Biochemist: The target is an ester cyclase from Actinomycetes: MPQGAEDTAHPGPGEIHRRVVESYAQILEGRLEDALKLIDPEVVDHRGGTQGDHRGRDAWRQKWERMSAGSAFHDVSVTIEQNVVSGNTSVNRYTSRGTHTDSGRRYEVLSMDMVRVRNGRIVEHWALRDADAMRDQLGL

The starting antibody Fv, numbered sequentially along each chain, is: VH: EVQLVESGGGLVQPGGSLRLSCAASGFTFSSPWVHWVRQSPGKGLEWVARINTVKGFTRYADSVKGRFTISADTSKNTAYLQMNSLRAEDTAIYYCSRAQGLSDYILEYWGQGTLVTVSS VL: DIQMTQSPILLSASVGDRVTITCRASQDIEYYLAWYQQRTNGSPRLLIYSADKLASGVPSRFSGSRSGTDFTLTISSLQPEDIADYYCQQSYDYPFTFGAGTKVEIK

The predicted pose of the binder on its target:
Amino acid sequence: MPQGAEDTAHPGPGEIHRRVVESYAQILEGRLEDALKLIDPEVVDHRGGTQGDHRGRDAWRQKWERMSAGSAFHDVSVTIEQNVVSGNTSVNRYTSRGTHTDSGRRYEVLSMDMVRVRNGRIVEHWALRDADAMRDQLGL
Amino acid sequence: EVQLVESGGGLVQPGGSLRLSCAASGFTFSSPWVHWVRQSPGKGLEWVARINTVKGFTRYADSVKGRFTISADTSKNTAYLQMNSLRAEDTAIYYCSRAQGLSDYILEYWGQGTLVTVSS
Amino acid sequence: DIQMTQSPILLSASVGDRVTITCRASQDIEYYLAWYQQRTNGSPRLLIYSADKLASGVPSRFSGSRSGTDFTLTISSLQPEDIADYYCQQSYDYPFTFGAGTKVEIK
């Protein structure tokens, strides 16, 4: 029965995934708490591989602390090039850009991530990024 | 000339407390990332804690969580490690290290270390 | 925690020899690997960062490389001043973790 029964509890996975991306400005400023509400306390972050799962919101907080506190970059932006949603899963393909403050060099790299969402929160995450390209572009 | 100087080590009984200091000089402004790393014969090199002195973010090794507190006074270019409820296994040389540039992980600068001995 | 398995524990070689020390990570750590030298009574000294980047002031006979989760420190021609302990360290995730060390000595 679809009538009048809007699920007031939870936006869909695409919307949750988008809200995380929209939170990057806050995260880079060191304001993490609103964005962390989008992350389930029992989240599993597989990152890009088969081992090294990071479990729980505290591990996720660590990731964002490293990103926000690394003021090595400015003019940082992430553009969602494509989003695909299936069931409770959302996949984004990004262009990630920024300027390395000390060298003035810019990067522009592809990345992708996939999230599973339950009850309006990310419960599972995978990611890939072109680390070699970023390293080459920055001369690091 | 960039220097890191640790101080505050010494002999203390189990259950006691010590406060280590890591004073930096010769930096105009460098990485906000300060780490404590300790070295003992039984466990080798062991990362202990880090702080971002600008943002205040802290992280601790599980073996010291709840007993040690890392802090900083940016006006003095000094980081601190408050060590409470000390145990024999905390006996080690304690080094502070400051990262290179704005990355939290390139540990380029190291002090000479300060010895902490926990013994009855 | 990410375990770093370092080998050999002890390495004896002659002056001029090519020396290789290896370190294996228990998971993918990308290029987040450093090598340190520690002489008797000294502090750790950064030799290599980001797996293959030479730190400032380090002689060019030192080099690093990566193959998957296997990392190598090479001394192309061992010198008497290279007598030291050598440690690898991952910085992919906290807690940062170190190998158990390799003692290098001259025959």

Structural biologist: All structures here are computed, so every effect on binding is a prediction, not a measurement.

Biochemist: What does heavy-chain Tyr105 to Asn do?

Structural biologist: It is predicted to impair binding severely, leaving no reliable pose. This CDR-H3 tyrosine only grazes the target's Arg66, so contacts hardly explain the loss. Its ring may support the loop.

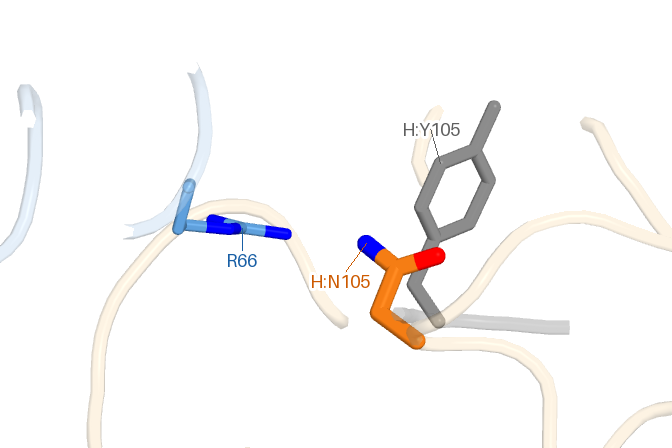
Heavy-chain Tyr105 to Asn near target Arg66, on the parent's pose, with the old side chain gray, the new orange and the target blue. The close-ups each come from a single predicted structure, whose polar contacts are dashed; the text goes by what most predictions agree on, which may be fewer bonds.

Biochemist: What about heavy-chain Ser31 to Val, Arg59 to Lys and Ser103 to Thr together?

Structural biologist: Predicted binding is essentially unchanged. In CDR-H2, Arg59 forms salt bridges with the target's Asp58 and Glu65 and rests against Gln62, while lysine keeps only the Asp58 bridge. Heavy-chain position 31 stays out of contact, and Thr103 brushes the target's Ser71 and Thr101. Gains and losses may cancel.

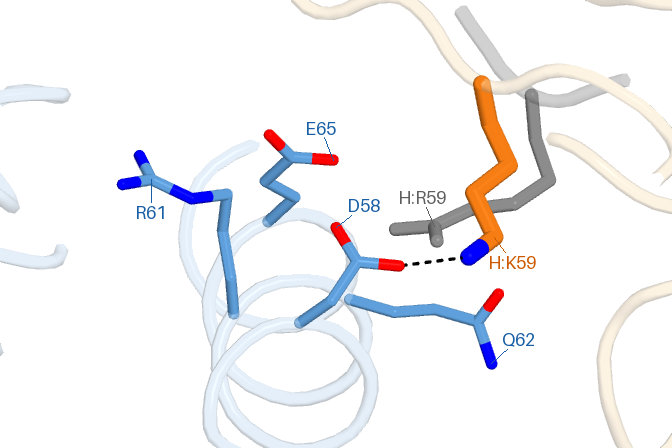
Heavy-chain Arg59 to Lys, with target Asp58, Arg61, Gln62 and Glu65.

Biochemist: And light-chain Ser91 to Trp?

Structural biologist: That mutant is predicted to bind far more weakly, with no dependable pose. This CDR-L3 serine hydrogen-bonds through its backbone to the target's Arg66. Tryptophan has the same backbone, so its bulk is the likely problem.

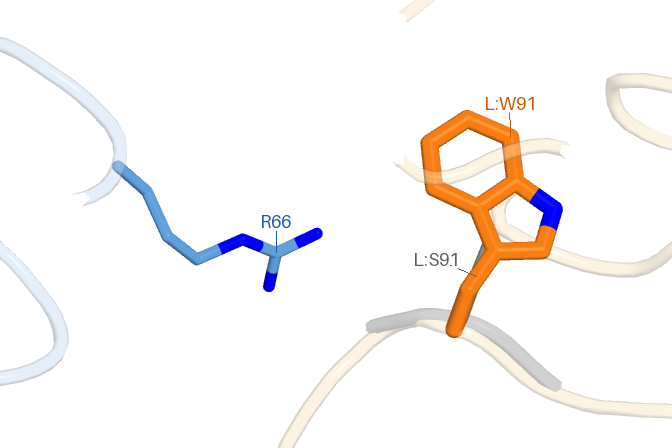
Light-chain Ser91 to Trp near target Arg66, on the parent's pose.

Biochemist: How does heavy-chain Asp104 to Tyr fare?

Structural biologist: It is predicted to impair binding greatly, and no convincing complex emerges. The CDR-H3 aspartate lies against the target's Arg66 and forms a salt bridge with it. Tyrosine removes the charge and adds bulk, and either could matter.

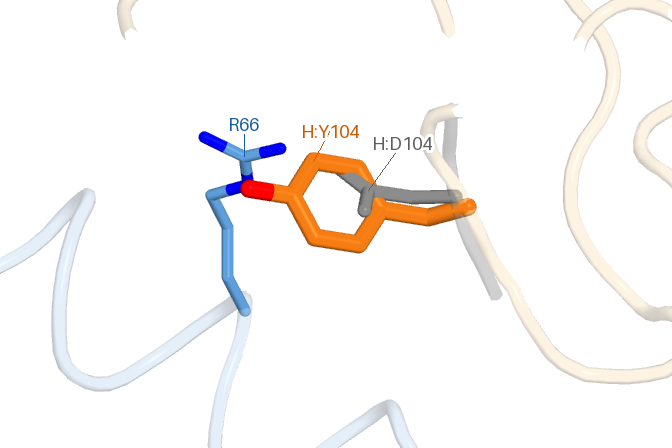
Heavy-chain Asp104 to Tyr near target Arg66, on the parent's pose.

Biochemist: What happens with light-chain Tyr31 to Thr?

Structural biologist: Binding is predicted to stay about level. The CDR-L1 tyrosine hydrogen-bonds to the target's Asp132 and leans on Arg135, while the shorter threonine makes no lasting contact. The pose shifts, and new contacts, including heavy-chain Ser103 with the backbone of target Ser71, may compensate. The starting design remains the parent.

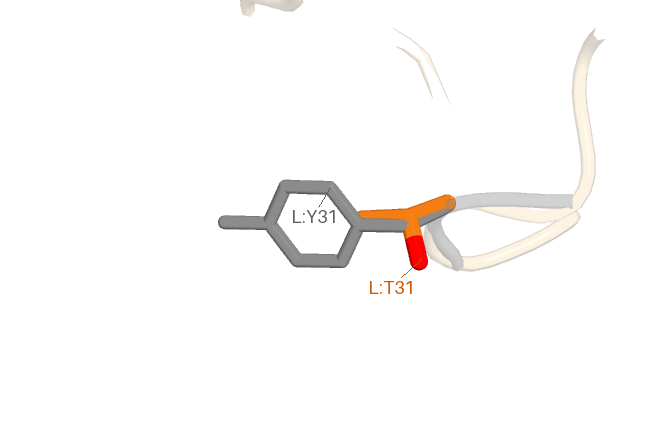
Light-chain Tyr31 to Thr, with the old binder laid onto the new pose and no target residue close enough to draw.

Biochemist: Suppose heavy-chain Ser31 to Val and Arg59 to Lys come with light-chain Lys53 to Arg?

Structural biologist: The mutant is predicted to bind more weakly. Heavy-chain Val31 makes no steady contact, and Lys59 again lacks the bridge to target Glu65. In CDR-L2, arginine trades lysine's contacts with target Leu140 for a salt bridge to Asp136, while staying near the like-charged Arg135. No single substitution can be blamed.

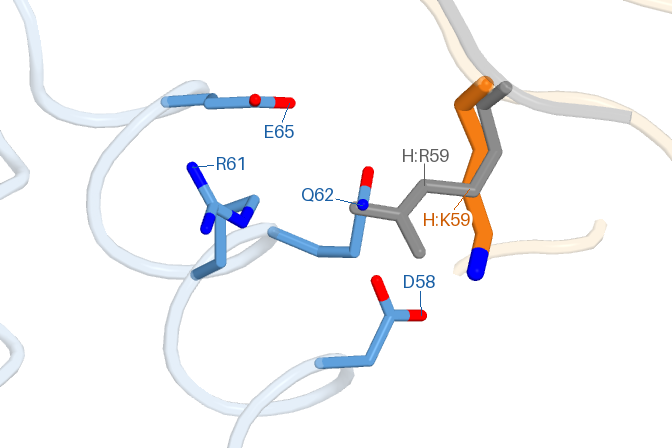
Heavy-chain Arg59 to Lys, with target Asp58, Arg61, Gln62 and Glu65.

Biochemist: What about heavy-chain Asp104 to Asn?

Structural biologist: This is predicted to impair binding sharply, with no trustworthy pose. Asparagine is about aspartate's size but cannot form the salt bridge to target Arg66. Taken with the tyrosine mutant, that suggests the negative charge is what counts.

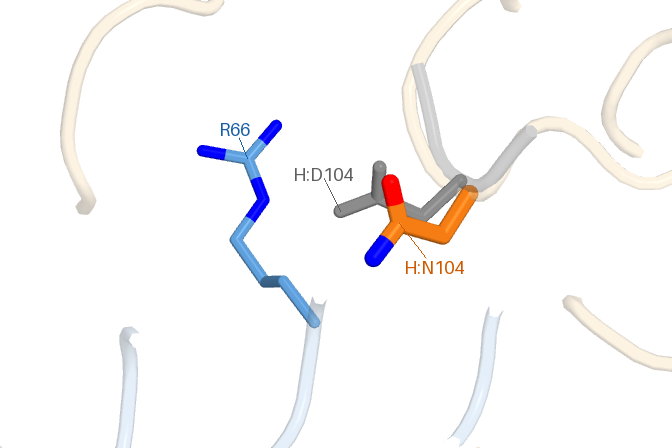
Heavy-chain Asp104 to Asn near target Arg66, on the parent's pose.

Biochemist: And heavy-chain Phe57 to Thr, Thr58 to Tyr and Tyr105 to Arg?

Structural biologist: Together they are predicted to impair binding heavily, and the pose becomes uncertain. In the parent, the Phe57 ring in CDR-H2 covers the target's Glu65 and Ala69, while its neighbor Thr58 only skims Glu65. Losing that ring could hurt, but so could replacing heavy-chain Tyr105, and the effects cannot be separated.

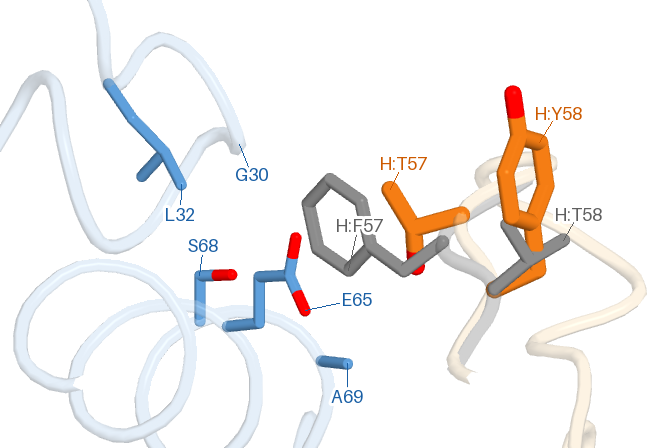
Heavy-chain Phe57 to Thr and Thr58 to Tyr on the parent's pose, with target Gly30, Leu32, Glu65, Ser68 and Ala69.

Biochemist: What does heavy-chain Ser31 to Val do alone?

Structural biologist: It is predicted to improve binding greatly, and this mutant becomes the parent. Neither residue at this CDR-H1 position holds a contact with the target, so the effect is presumably indirect, perhaps through loop shape. Heavy-chain Phe57 moves from target Ala69 to Ser68, and heavy-chain Ser103 gains hydrogen bonds to target Asp102 and the Ser71 backbone. Similar shifts appear in mutants with no predicted gain, so they are at best a partial explanation.

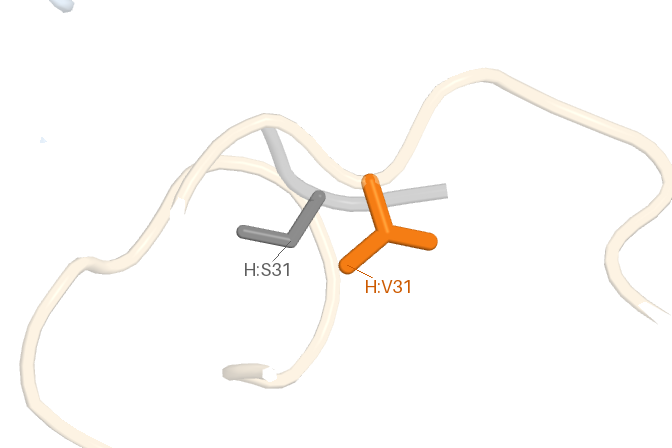
Heavy-chain Ser31 to Val, with the old binder laid onto the new pose and no target residue close enough to draw.

Biochemist: On that parent, what about heavy-chain Phe29 to Ser and Ala99 to Gly, with light-chain Lys53 to Arg?

Structural biologist: Much weaker binding is predicted. The light-chain arginine hydrogen-bonds to the backbone of target Leu140 and lies against that residue, which lysine now hardly reaches, but it also approaches the positive Arg135. Neither heavy-chain position has a steady target contact before or after. Shrinking both might loosen CDR-H1 and CDR-H3, though that is only an inference.

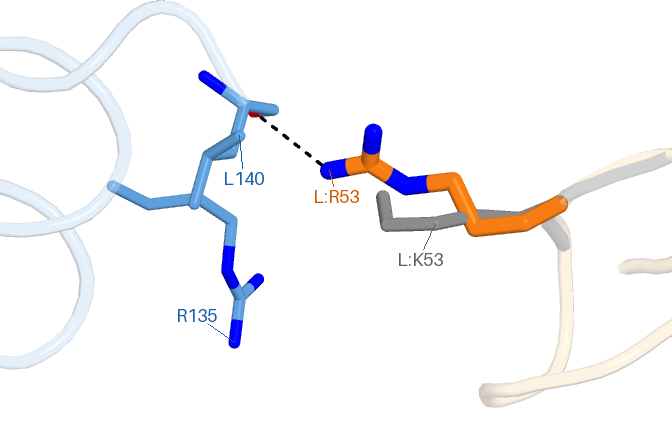
Light-chain Lys53 to Arg, with target Arg135 and Leu140 and the old binder laid onto the new pose.

Biochemist: How about heavy-chain Lys55 to Tyr?

Structural biologist: It is predicted to impair binding. The CDR-H2 lysine hydrogen-bonds to the backbone of the target's Leu28 and Ser68. Tyrosine bonds to the Glu29 backbone instead and lies against Glu29 and Gly30. The pose shifts, and heavy-chain Ser103 and Asp104 lose hydrogen bonds to target Ser71, which the new packing may not repay in this setting.

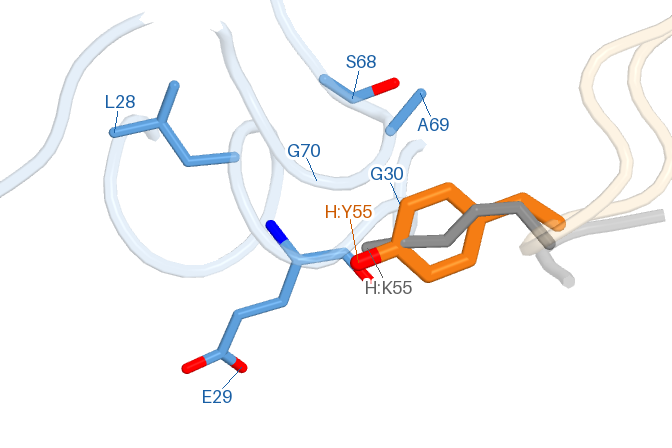
Heavy-chain Lys55 to Tyr, with target Leu28, Glu29, Gly30, Ser68, Ala69 and Gly70.

Biochemist: And heavy-chain Arg50 to Ser and Tyr105 to Trp, with light-chain Asp28 to Pro?

Structural biologist: That mutant is predicted to bind much more weakly, without a credible pose. All three replaced residues touch the target in this parent. Heavy-chain Arg50 pairs with target Glu65, and heavy-chain Tyr105 now meets target Ala72 and hydrogen-bonds to Asp102. Light-chain Asp28 hydrogen-bonds to target Thr50, partly through its backbone. Serine has no charge and proline no backbone NH, so there are several possible causes.

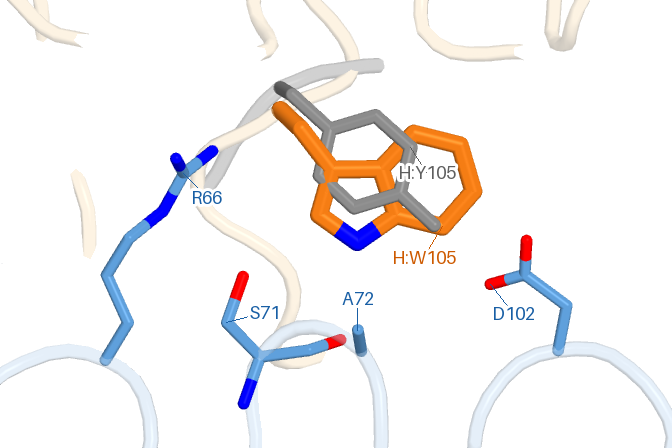
Heavy-chain Tyr105 to Trp on the parent's pose, with target Arg66, Ser71, Ala72 and Asp102.

Biochemist: What if heavy-chain Lys55 to Tyr comes with light-chain Lys53 to Arg and Tyr92 to Ser?

Structural biologist: The combination is predicted to bind more tightly and becomes the parent. Heavy-chain Tyr55 again engages target Glu29 and Gly30, but now also covers Ser68 and Ala69. Light-chain Arg53 both bridges to target Asp136 and bonds to the Leu140 backbone, despite the nearby Arg135. Light-chain Ser92 gives up tyrosine's contacts with target Arg47 and Gln51 but keeps the backbone bond to Arg66, against which heavy-chain Trp33 and Asp104 now pack. Since Tyr55 alone is unfavorable, the gain seems to depend on one or both light-chain substitutions.

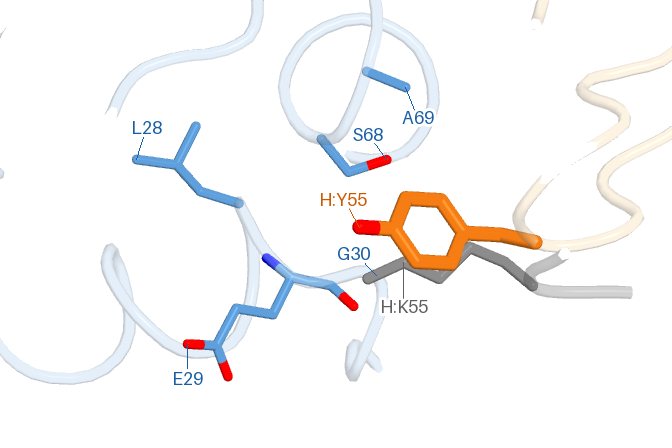
Heavy-chain Lys55 to Tyr, with target Leu28, Glu29, Gly30, Ser68 and Ala69.

Biochemist: From there, what about heavy-chain Pro32 to Arg, Tyr55 to Lys and Tyr105 to Asn?

Structural biologist: They are predicted to impair binding drastically, leaving no settled pose. Pro32 has no steady target contact but may stiffen CDR-H1, and reverting Tyr55 removes the ring spanning target Glu29, Gly30, Ser68 and Ala69. Tyr105 to Asn is damaging alone in the starting design and might suffice here. The parent stands.

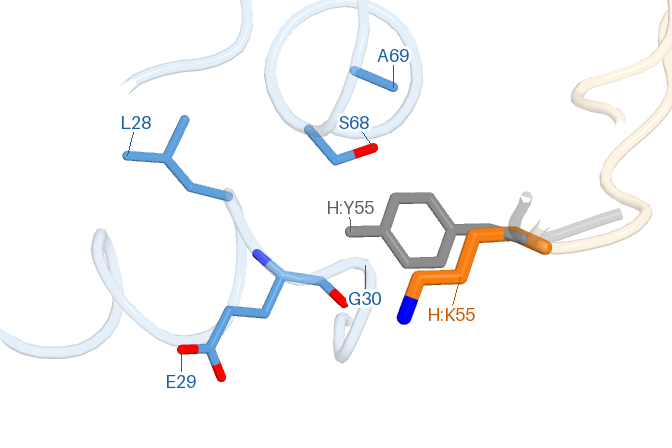
Heavy-chain Tyr55 to Lys on the parent's pose, with target Leu28, Glu29, Gly30, Ser68 and Ala69.

Biochemist: Which design is best overall?

Structural biologist: The one carrying heavy-chain Ser31 to Val and Lys55 to Tyr, with light-chain Lys53 to Arg and Tyr92 to Ser. It is predicted to bind far more tightly than the start, though its modeled interface is only moderately certain. Its sequence is: VH: EVQLVESGGGLVQPGGSLRLSCAASGFTFSVPWVHWVRQSPGKGLEWVARINTVYGFTRYADSVKGRFTISADTSKNTAYLQMNSLRAEDTAIYYCSRAQGLSDYILEYWGQGTLVTVSS VL: DIQMTQSPILLSASVGDRVTITCRASQDIEYYLAWYQQRTNGSPRLLIYSADRLASGVPSRFSGSRSGTDFTLTISSLQPEDIADYYCQQSSDYPFTFGAGTKVEIK

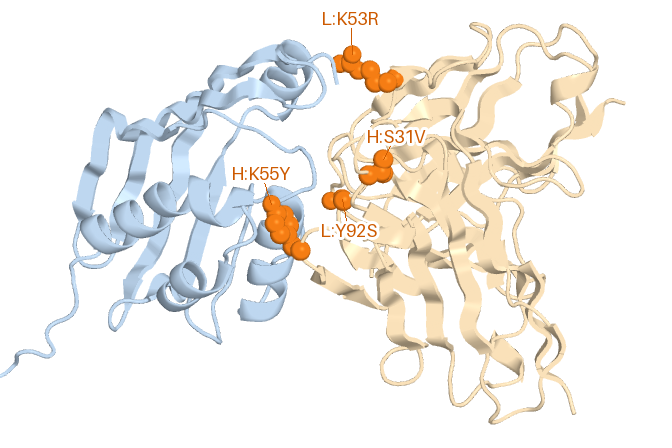
The whole final complex, with the target pale blue, the binder pale orange and side chains that differ from the start as orange spheres.

Biochemist: So what does this target want from a binder?

Structural biologist: The predictions favor surrounding its Arg66 with a negative charge at heavy-chain 104, backbone hydrogen bonds from light-chain 91 and 92, and a small side chain at light-chain 91. They favor valine at heavy-chain 31 and tyrosine at heavy-chain 105, probably for loop support.

The best model also meets the target's Asp58 and Glu65 with heavy-chain Arg59, Glu65 with heavy-chain Arg50, and Arg47 with light-chain Asp93. Aromatic rings at heavy-chain 55 and 57 cover the patch around target Gly30 and Ser68, although Tyr55 is favored only alongside light-chain Arg53 and Ser92. These contacts are less directly tested.

The predictions argue against neutralizing heavy-chain Asp104, crowding light-chain 91 or replacing heavy-chain Tyr105, and against assuming that a residue with little target contact is free to change.